A leucine at the end of a helix, next to a second leucine, marks the middle of this site on a CopG family transcriptional regulator from Chloroflexota. The binder is a 123-residue nanobody. All structures and binding outcomes here are computed predictions, and none comes from an experiment.

Target sequence: MAESGFAAIQRSQIEITIGELLLSSDYYMRESIVERLRHMIAHADPSLDISKLSEAAREELVEVGLLPEQ

Starting nanobody: QVQLQESGGGLVQAGGSLRLSCTASGRTSSIKVVGWFRQAPGKDREFVAAIIVRIDYSDNAGSVKGRFTISRDNAKNTVYLQMNSLKPEDTAVYYCAASTRSAGTSTEDYDYWGQGTQVTVSS

Predicted complex (target, then binder):
Amino acid sequence: MAESGFAAIQRSQIEITIGELLLSSDYYMRESIVERLRHMIAHADPSLDISKLSEAAREELVEVGLLPEQ
Amino acid sequence: QVQLQESGGGLVQAGGSLRLSCTASGRTSSIKVVGWFRQAPGKDREFVAAIIVRIDYSDNAGSVKGRFTISRDNAKNTVYLQMNSLKPEDTAVYYCAASTRSAGTSTEDYDYWGQGTQVTVSS
């Protein structure tokens, strides 16, 4: 399934949200951002291609438990 | 270990511009965040701006928002701070800092520091 233009926008929003996470050191703010990421992934367009996220973004998603480790 | 070296400081008239550079060496692949802090005489170091090394995302302190821009050149392992519309209140020693983990606006979030570069803005 090719990634739709809508899904590409969602993927870009996930990338930005991970950026916000990386610039947050406060526990409660980080927890809130992680929950937002969980929601975005759970409700993403089925065609969203996780492999097109930056390597850094995928690493962060693994670290917070939103993607499985390899 | 990571070593950081700032350059580009100097004396400039109010309203002028300067670009600071922060070049990283050593184990630079482990760096996640690079930040700029500044310290005026008699004051604590304060946050200026930060950028994520591998994701296109940055943030600025409110006092410099719209005047300062942080950017990165991955090929040169260099982060820049473009400072426009400079004011005498911007006079300080500017420090580059790096973290191998998430880092916000607190100095204790950052593990590696440069020696600083002086910026002096005359009226």

Residues are numbered sequentially along each chain, not by an antibody scheme. The central leucine is the target's Leu23, on a helical stretch that includes Ile16, Gly19 and Leu22. The site also takes in Ser25 in the following loop, Arg30, and a helix carrying Ala56, Ala57, Glu59 and Glu60. Every substitution is in the nanobody, and each mutant is made from and compared with the current lead, initially the starting design.

## Mutant 1: Ser58→Leu/Gly104→Phe

Ser58 in CDR2 grazes the target's Leu23, and Gly104 in CDR3 lies at the edge of the target's Leu23 and Ser25. With both enlarged, predicted affinity is far lower. The mutant has no reliable binding pose, so its contacts cannot be read. Crowding near Leu23 is plausible, but either substitution could be responsible.

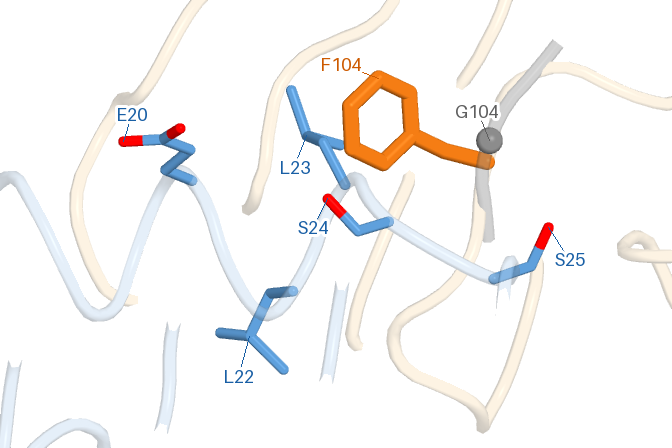
Gly104→Phe is overlaid on the earlier design's pose near target Leu22, Leu23 and Ser25, with the old side chain gray, the new one orange and target residues blue. The close-ups each come from a single predicted structure, whose polar contacts are dashed; the description keeps to bonds found in a majority of the models.

## Mutant 2: Tyr57→His/Ser102→Tyr

Tyr57 in CDR2 lies across the target's Ile16, Gly19, Glu20 and Leu23. Ser102 in CDR3 rests against target Leu22 and hydrogen-bonds to target Arg30. The pair gives much lower predicted affinity, and the complex cannot be modelled with confidence. Histidine offers the helix a smaller, more polar ring, though its effect cannot be separated from the change at 102.

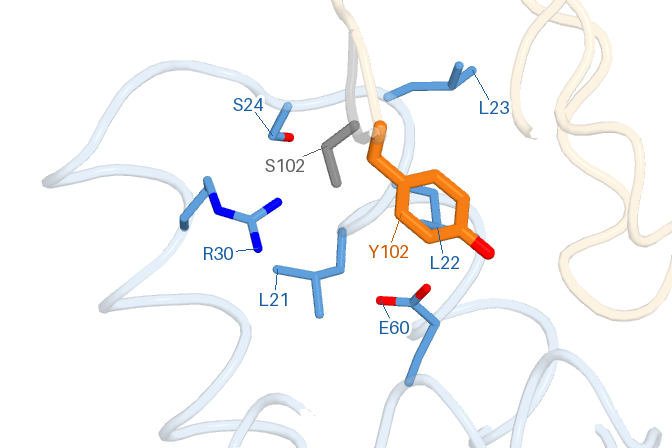
Ser102→Tyr is overlaid on the earlier pose beside target Leu21, Leu22 and Arg30.

## Mutant 3: Arg54→Leu/Ala103→Ile

Arg54 in CDR2 contacts the target's Ala56, while Ala103 in CDR3 forms a main-chain hydrogen bond with the backbone of target Leu22. Predicted affinity drops sharply, and no dependable pose emerges. A branched isoleucine might disturb the close backbone approach, or the loss of a positive charge near the acidic helix might matter.

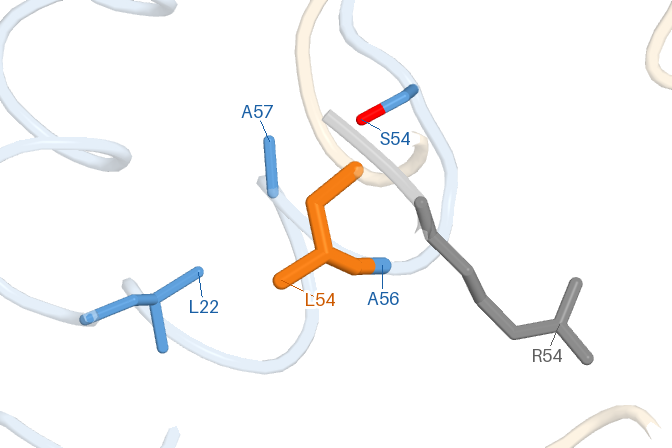
Arg54→Leu is shown with target Leu22, Ser54, Ala56 and Ala57.

## Mutant 4: Lys32→Arg/Tyr57→Asp

Lys32 in CDR1 forms salt bridges with the target's Glu60 and Glu63, and Tyr57 covers the target helix from Ile16 to Leu23. This mutant is far lower in predicted affinity, and its placement on the target is uncertain. Arginine keeps the charge, whereas aspartate removes a ring and would put a negative charge near target Glu20. That makes aspartate the likelier cause, although it is not tested alone.

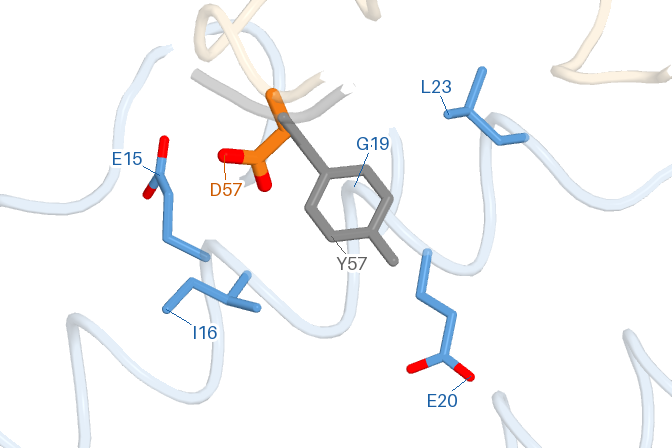
Tyr57→Asp is overlaid on the earlier pose near target Ile16, Gly19, Glu20 and Leu23.

## Mutant 5: Ala50→Met/Tyr57→Trp

Ala50 in CDR2 only brushes the target's Leu23, which Tyr57 also contacts along with Ile16, Gly19 and Glu20. Predicted affinity is again much lower. There is no trustworthy model of the complex. Both replacements add bulk beside the same leucine, and either could keep the nanobody from seating.

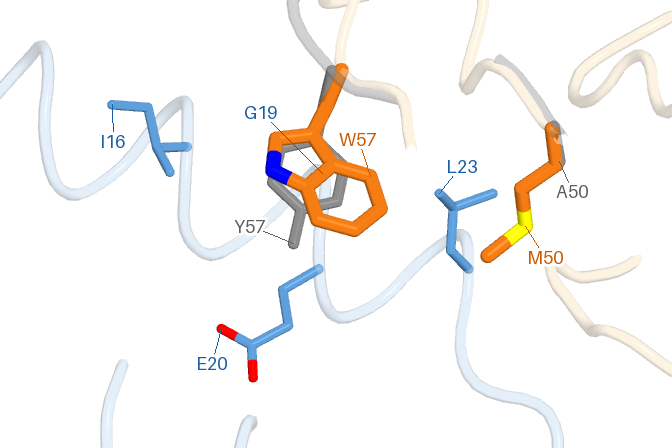
Tyr57→Trp/Ala50→Met is overlaid on the earlier pose with target Ile16, Gly19, Glu20 and Leu23.

## Mutant 6: Ser58→Thr

Ser58, in marginal contact with the target's Leu23, gains a methyl group and keeps its hydroxyl. The result is a far lower predicted affinity, with no convincing pose. So slight a contact does not explain so large a loss. Branching here may alter the local backbone next to the nanobody's Tyr57.

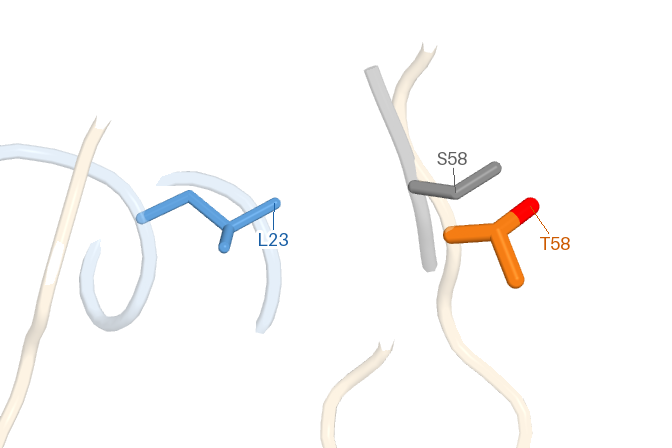
Ser58→Thr is shown beside target Leu23.

## Mutant 7: Ser102→Tyr

Here tyrosine alone replaces Ser102, which touches the target's Leu22 and hydrogen-bonds to its Arg30. Predicted affinity falls steeply, and the binding mode is unresolved. This substitution is therefore enough to account for mutant 2, leaving histidine at 57 unjudged. Without contacts to inspect, it is unclear which feature of tyrosine is the trouble.

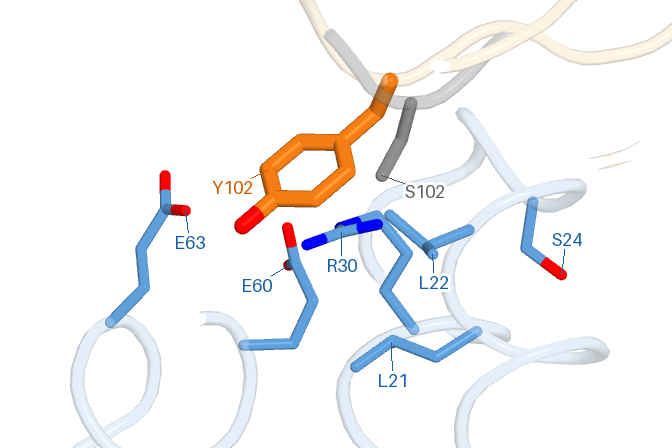
Ser102→Tyr is overlaid on the earlier pose near target Leu22, Arg30, Glu60 and Glu63.

## Mutant 8: Ser102→Thr

Threonine retains the hydroxyl group that Ser102 presents to the target's Arg30, next to Leu22. Predicted affinity is much lower, and no reliable complex is obtained. A hydroxyl is evidently not sufficient. One possibility is that a branch so near the main chain disturbs the backbone hydrogen bond made by the nanobody's neighbouring Ala103.

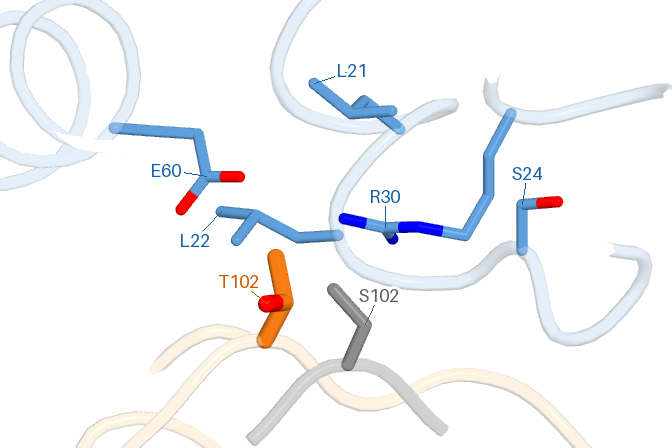
Ser102→Thr is shown with target Leu21, Leu22 and Arg30.

## Mutant 9: Asp111→Leu

Asp111 in CDR3 makes no lasting contact with the target. With leucine in its place, predicted affinity is higher, and this mutant becomes the current lead. Leu111 also stays clear of the target, so the contacts offer no explanation. It may influence the shape of CDR3, or removing a negative charge may suit an acidic target.

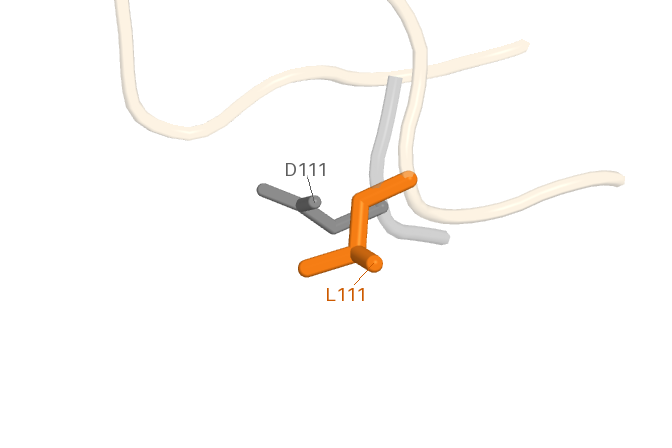
Asp111→Leu is shown with no target residue close enough to be drawn.

## Mutant 10: Ser58→Thr

Threonine again replaces Ser58 at the fringe of the target's Leu23, now in the design carrying Leu111. Predicted affinity is far lower than for the current lead, and the pose is once more uncertain. The same result in both backgrounds suggests that position 58 is more constrained than its light contact implies.

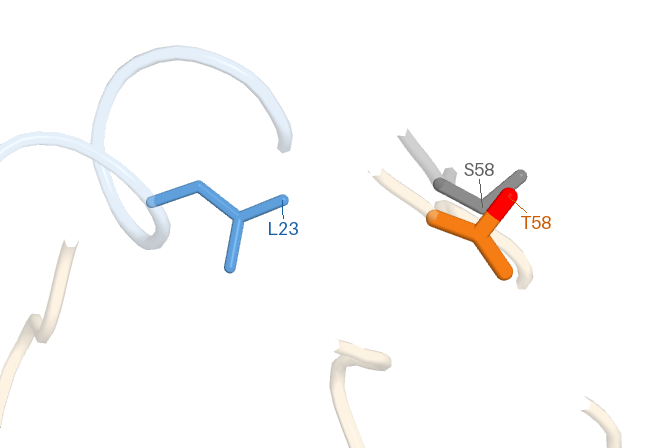
Ser58→Thr is shown next to target Leu23.

## Mutant 11: Ile52→Thr

Ile52 in CDR2 sits against the target's Gly19, Leu22 and Leu23. Threonine gives a far higher predicted affinity and is carried forward with Leu111. Thr52 touches the same residues, while a salt bridge that the nanobody's Arg54 made with target Glu55 in the previous lead disappears. The contacts alone do not account for the gain. Threonine keeps isoleucine's branching in a shorter side chain, which may let the helix settle closer to CDR2.

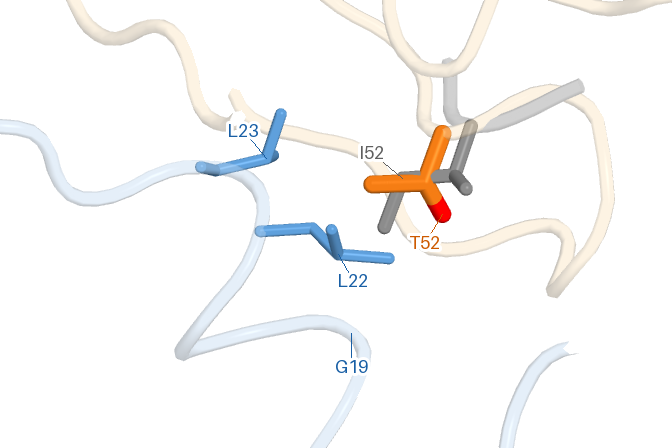
Ile52→Thr is shown with target Gly19, Leu22 and Leu23.

## Mutant 12: Ile51→Met/Ser102→Phe

Ile51 in CDR2 skims the target's Leu23. In the current lead, Ser102 touches target Leu22 and hydrogen-bonds to Arg30 and the backbone of Leu21. Predicted affinity is higher with this pair, and both substitutions join the current lead.

Met51 remains peripheral to Leu23. Phe102 gives up the hydrogen bonds and lies against the target's Leu22, Ser25 and Arg30. A ring can cover both a leucine and the flat face of an arginine, which may help, but neither substitution is tested alone. The contrast with tyrosine could reflect its extra hydroxyl or the different background.

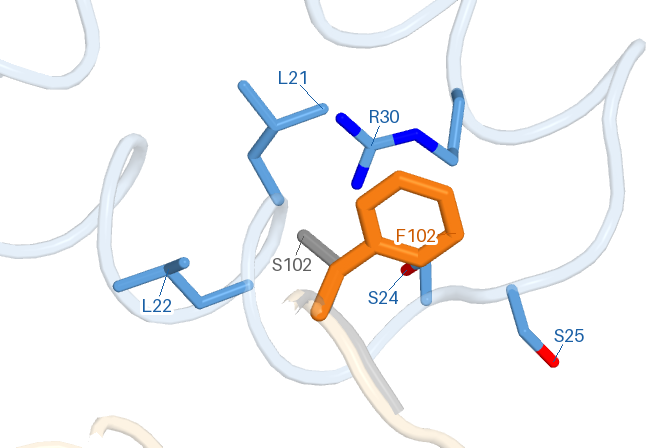
Ser102→Phe is shown with target Leu21, Leu22, Ser25 and Arg30.

## Mutant 13: Arg54→Ile

Arg54 now contacts the target's Ala56 and forms a salt bridge with its Glu59. Isoleucine leaves predicted affinity lower. Ile54 keeps the Ala56 contact and reaches target Leu22, but the salt bridge is gone, and the nanobody's Ile55 no longer touches Ala56. The added nonpolar contact apparently does not repay these losses beside an acidic helix.

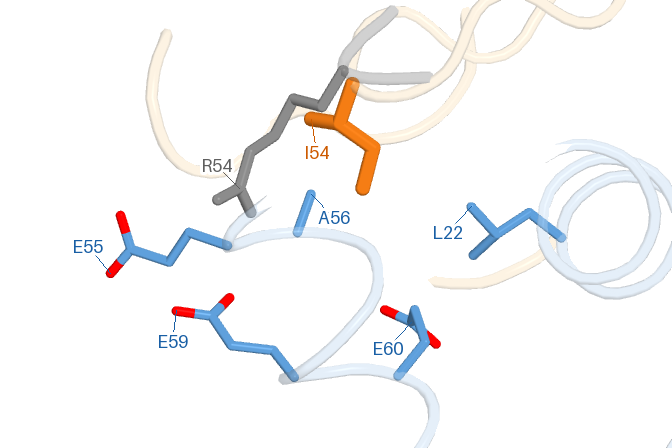
Arg54→Ile is shown with target Leu22, Glu55, Ala56, Glu59 and Glu60.

## Mutant 14: Ile55→His

Ile55 in CDR2 nestles among the target's Ile18, Ala56 and Ala57. Predicted affinity is far lower with histidine. His55 keeps those neighbours and adds target Leu22, and the nanobody's Val33 and Phe102 pick up target Leu22 and Leu21, respectively. However, Phe102 and Asp109 both lose hold of target Ser25. A polar ring probably suits this nonpolar recess poorly and shifts the interface, so extra contacts need not mean a better fit.

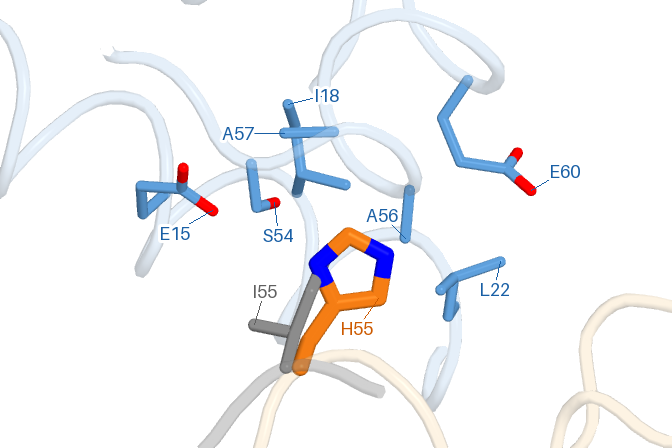
Ile55→His is shown among target Ile18, Leu22, Ala56 and Ala57.

## Mutant 15: Phe102→Asp/Asp109→Ser

Phe102 spans the target's Leu22, Ser25 and Arg30, and Asp109 in CDR3 hydrogen-bonds to that same Ser25. Together the substitutions bring a much lower predicted affinity. Asp102 stays against Leu22 and forms a salt bridge with Arg30, and the nanobody's Val33 gains contact with Leu22. Neither Asp102 nor Ser109 holds Ser25. The new ion pair seems not to compensate for losing the ring and the hydrogen bond, whose separate costs are unknown.

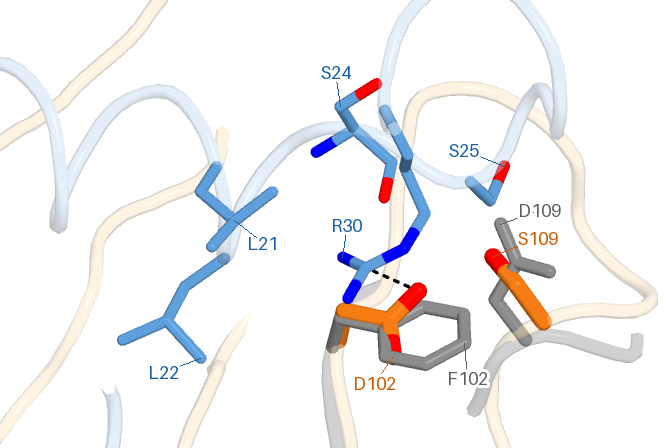
Phe102→Asp/Asp109→Ser is shown with target Leu22, Ser25 and Arg30.

## Mutant 16: Ala50→Leu

Ala50 presents only a methyl group, which just reaches the target's Leu23. Leucine sends predicted affinity far lower, and the model cannot place the nanobody with confidence. As with the methionine in mutant 5, a larger side chain may take up room that Leu23 needs.

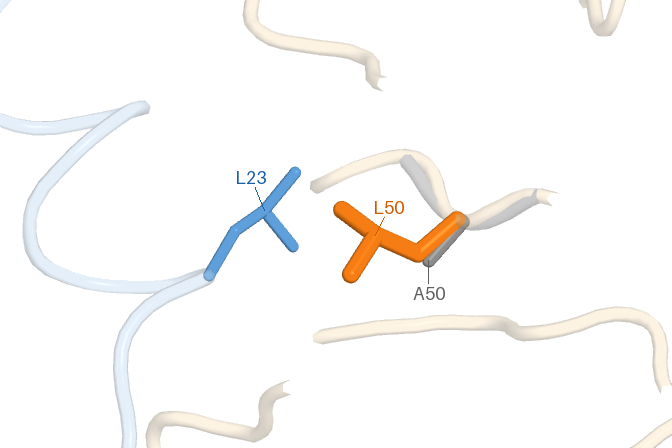
Ala50→Leu is overlaid on the earlier pose beside target Leu23.

## Mutant 17: Phe102→Arg

Arginine replaces the ring lying against the target's Leu22, Ser25 and Arg30. Predicted affinity is much lower. Arg102 still touches Leu22 and Arg30, but brings its positive charge close to that of Arg30. Its contact with Ser25 is lost, as is the hydrogen bond from the nanobody's Asp109. Charge repulsion and a loosened hold on the target loop are the likely causes.

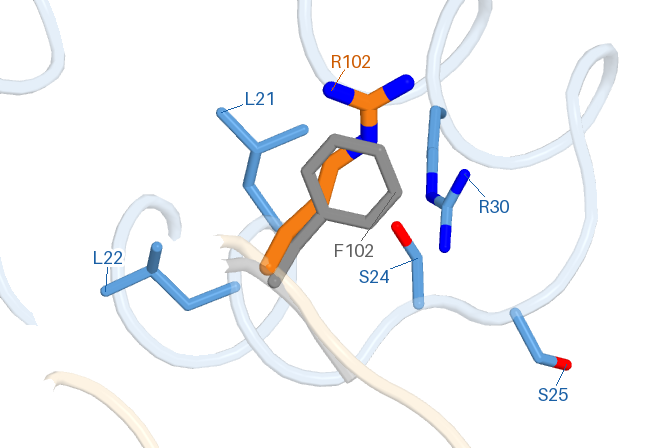
Phe102→Arg is shown with target Leu22, Ser25 and Arg30.

## Mutant 18: Gly104→Phe

Gly104, lightly touching the target's Leu23 and Ser25, becomes phenylalanine with no accompanying change. The mutant has far lower predicted affinity and lacks a dependable pose. This substitution may thus have been enough to spoil mutant 1. There may be no space for a ring, or CDR3 may need a backbone conformation that glycine readily adopts.

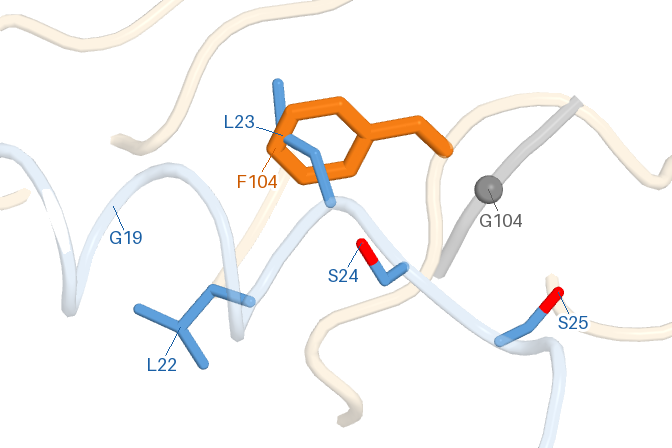
Gly104→Phe is overlaid on the earlier pose near target Gly19, Leu22, Leu23 and Ser25.

## Mutant 19: Lys32→Tyr

In the current lead, Lys32 forms a salt bridge with the target's Glu60. With tyrosine, predicted affinity is far lower. Tyr32 hydrogen-bonds to target Glu59 instead, and the nanobody's Thr52 loses contact with target Gly19. A neutral hydrogen bond appears to be a poor exchange for the charge pair, and the ring may also nudge CDR2 away from the helix.

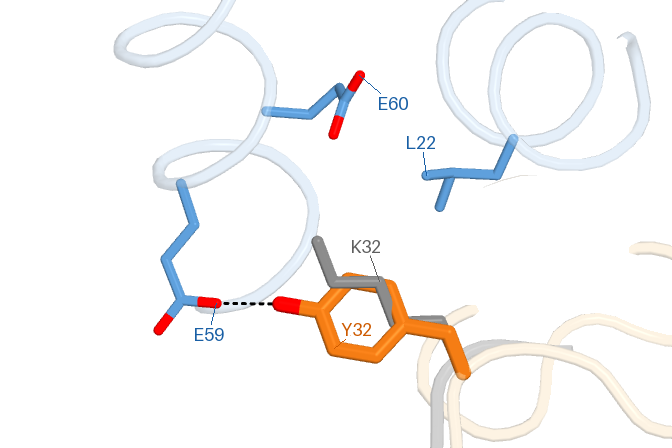
Lys32→Tyr is shown with target Leu22, Glu59 and Glu60.

## What the target wants from a binder

The best design is mutant 12, which carries Ile51→Met/Ile52→Thr/Ser102→Phe/Asp111→Leu. Its predicted affinity is far higher than that of the starting design, and its interface is modelled with confidence.

Final nanobody: QVQLQESGGGLVQAGGSLRLSCTASGRTSSIKVVGWFRQAPGKDREFVAAMTVRIDYSDNAGSVKGRFTISRDNAKNTVYLQMNSLKPEDTAVYYCAASTRFAGTSTEDYLYWGQGTQVTVSS

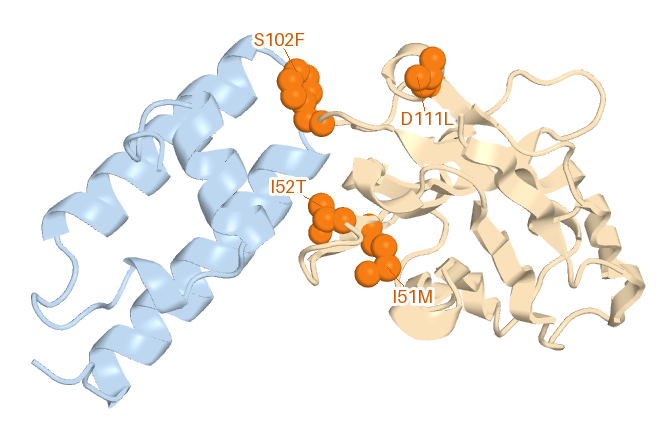
The whole final complex is shown with the target pale blue, the nanobody pale orange and the side chains that differ from the start as orange spheres.

The predictions favor a close, mostly nonpolar fit around the target's Gly19, Leu22 and Leu23, supplied by the nanobody's Val33, Thr52 and Tyr57. The compact threonine at 52 gives the largest gain from a single substitution. Tyr57 is retained throughout, although its replacements are only tested in pairs. An aliphatic side chain at 55 suits the recess formed by target Ile18, Ala56 and Ala57.

At the acidic edge, the predictions favor positive side chains, with the nanobody's Lys32 pairing with target Glu60 and its Arg54 with target Glu59. In CDR3, they favor keeping the backbone hydrogen bond from Ala103 to target Leu22 and the hydrogen bond from Asp109 to target Ser25. Phenylalanine fits at 102, with the caveat that it arrives together with Met51. Leucine at 111 helps without touching the target.

The predictions argue against enlarging the nanobody's Ala50, Ser58 or Gly104, even though their contacts look slight. They also disfavor histidine at 55, removing the positive charge at 32 or 54, and tyrosine, threonine or arginine at 102, where aspartate also fares poorly when paired with the loss of Asp109.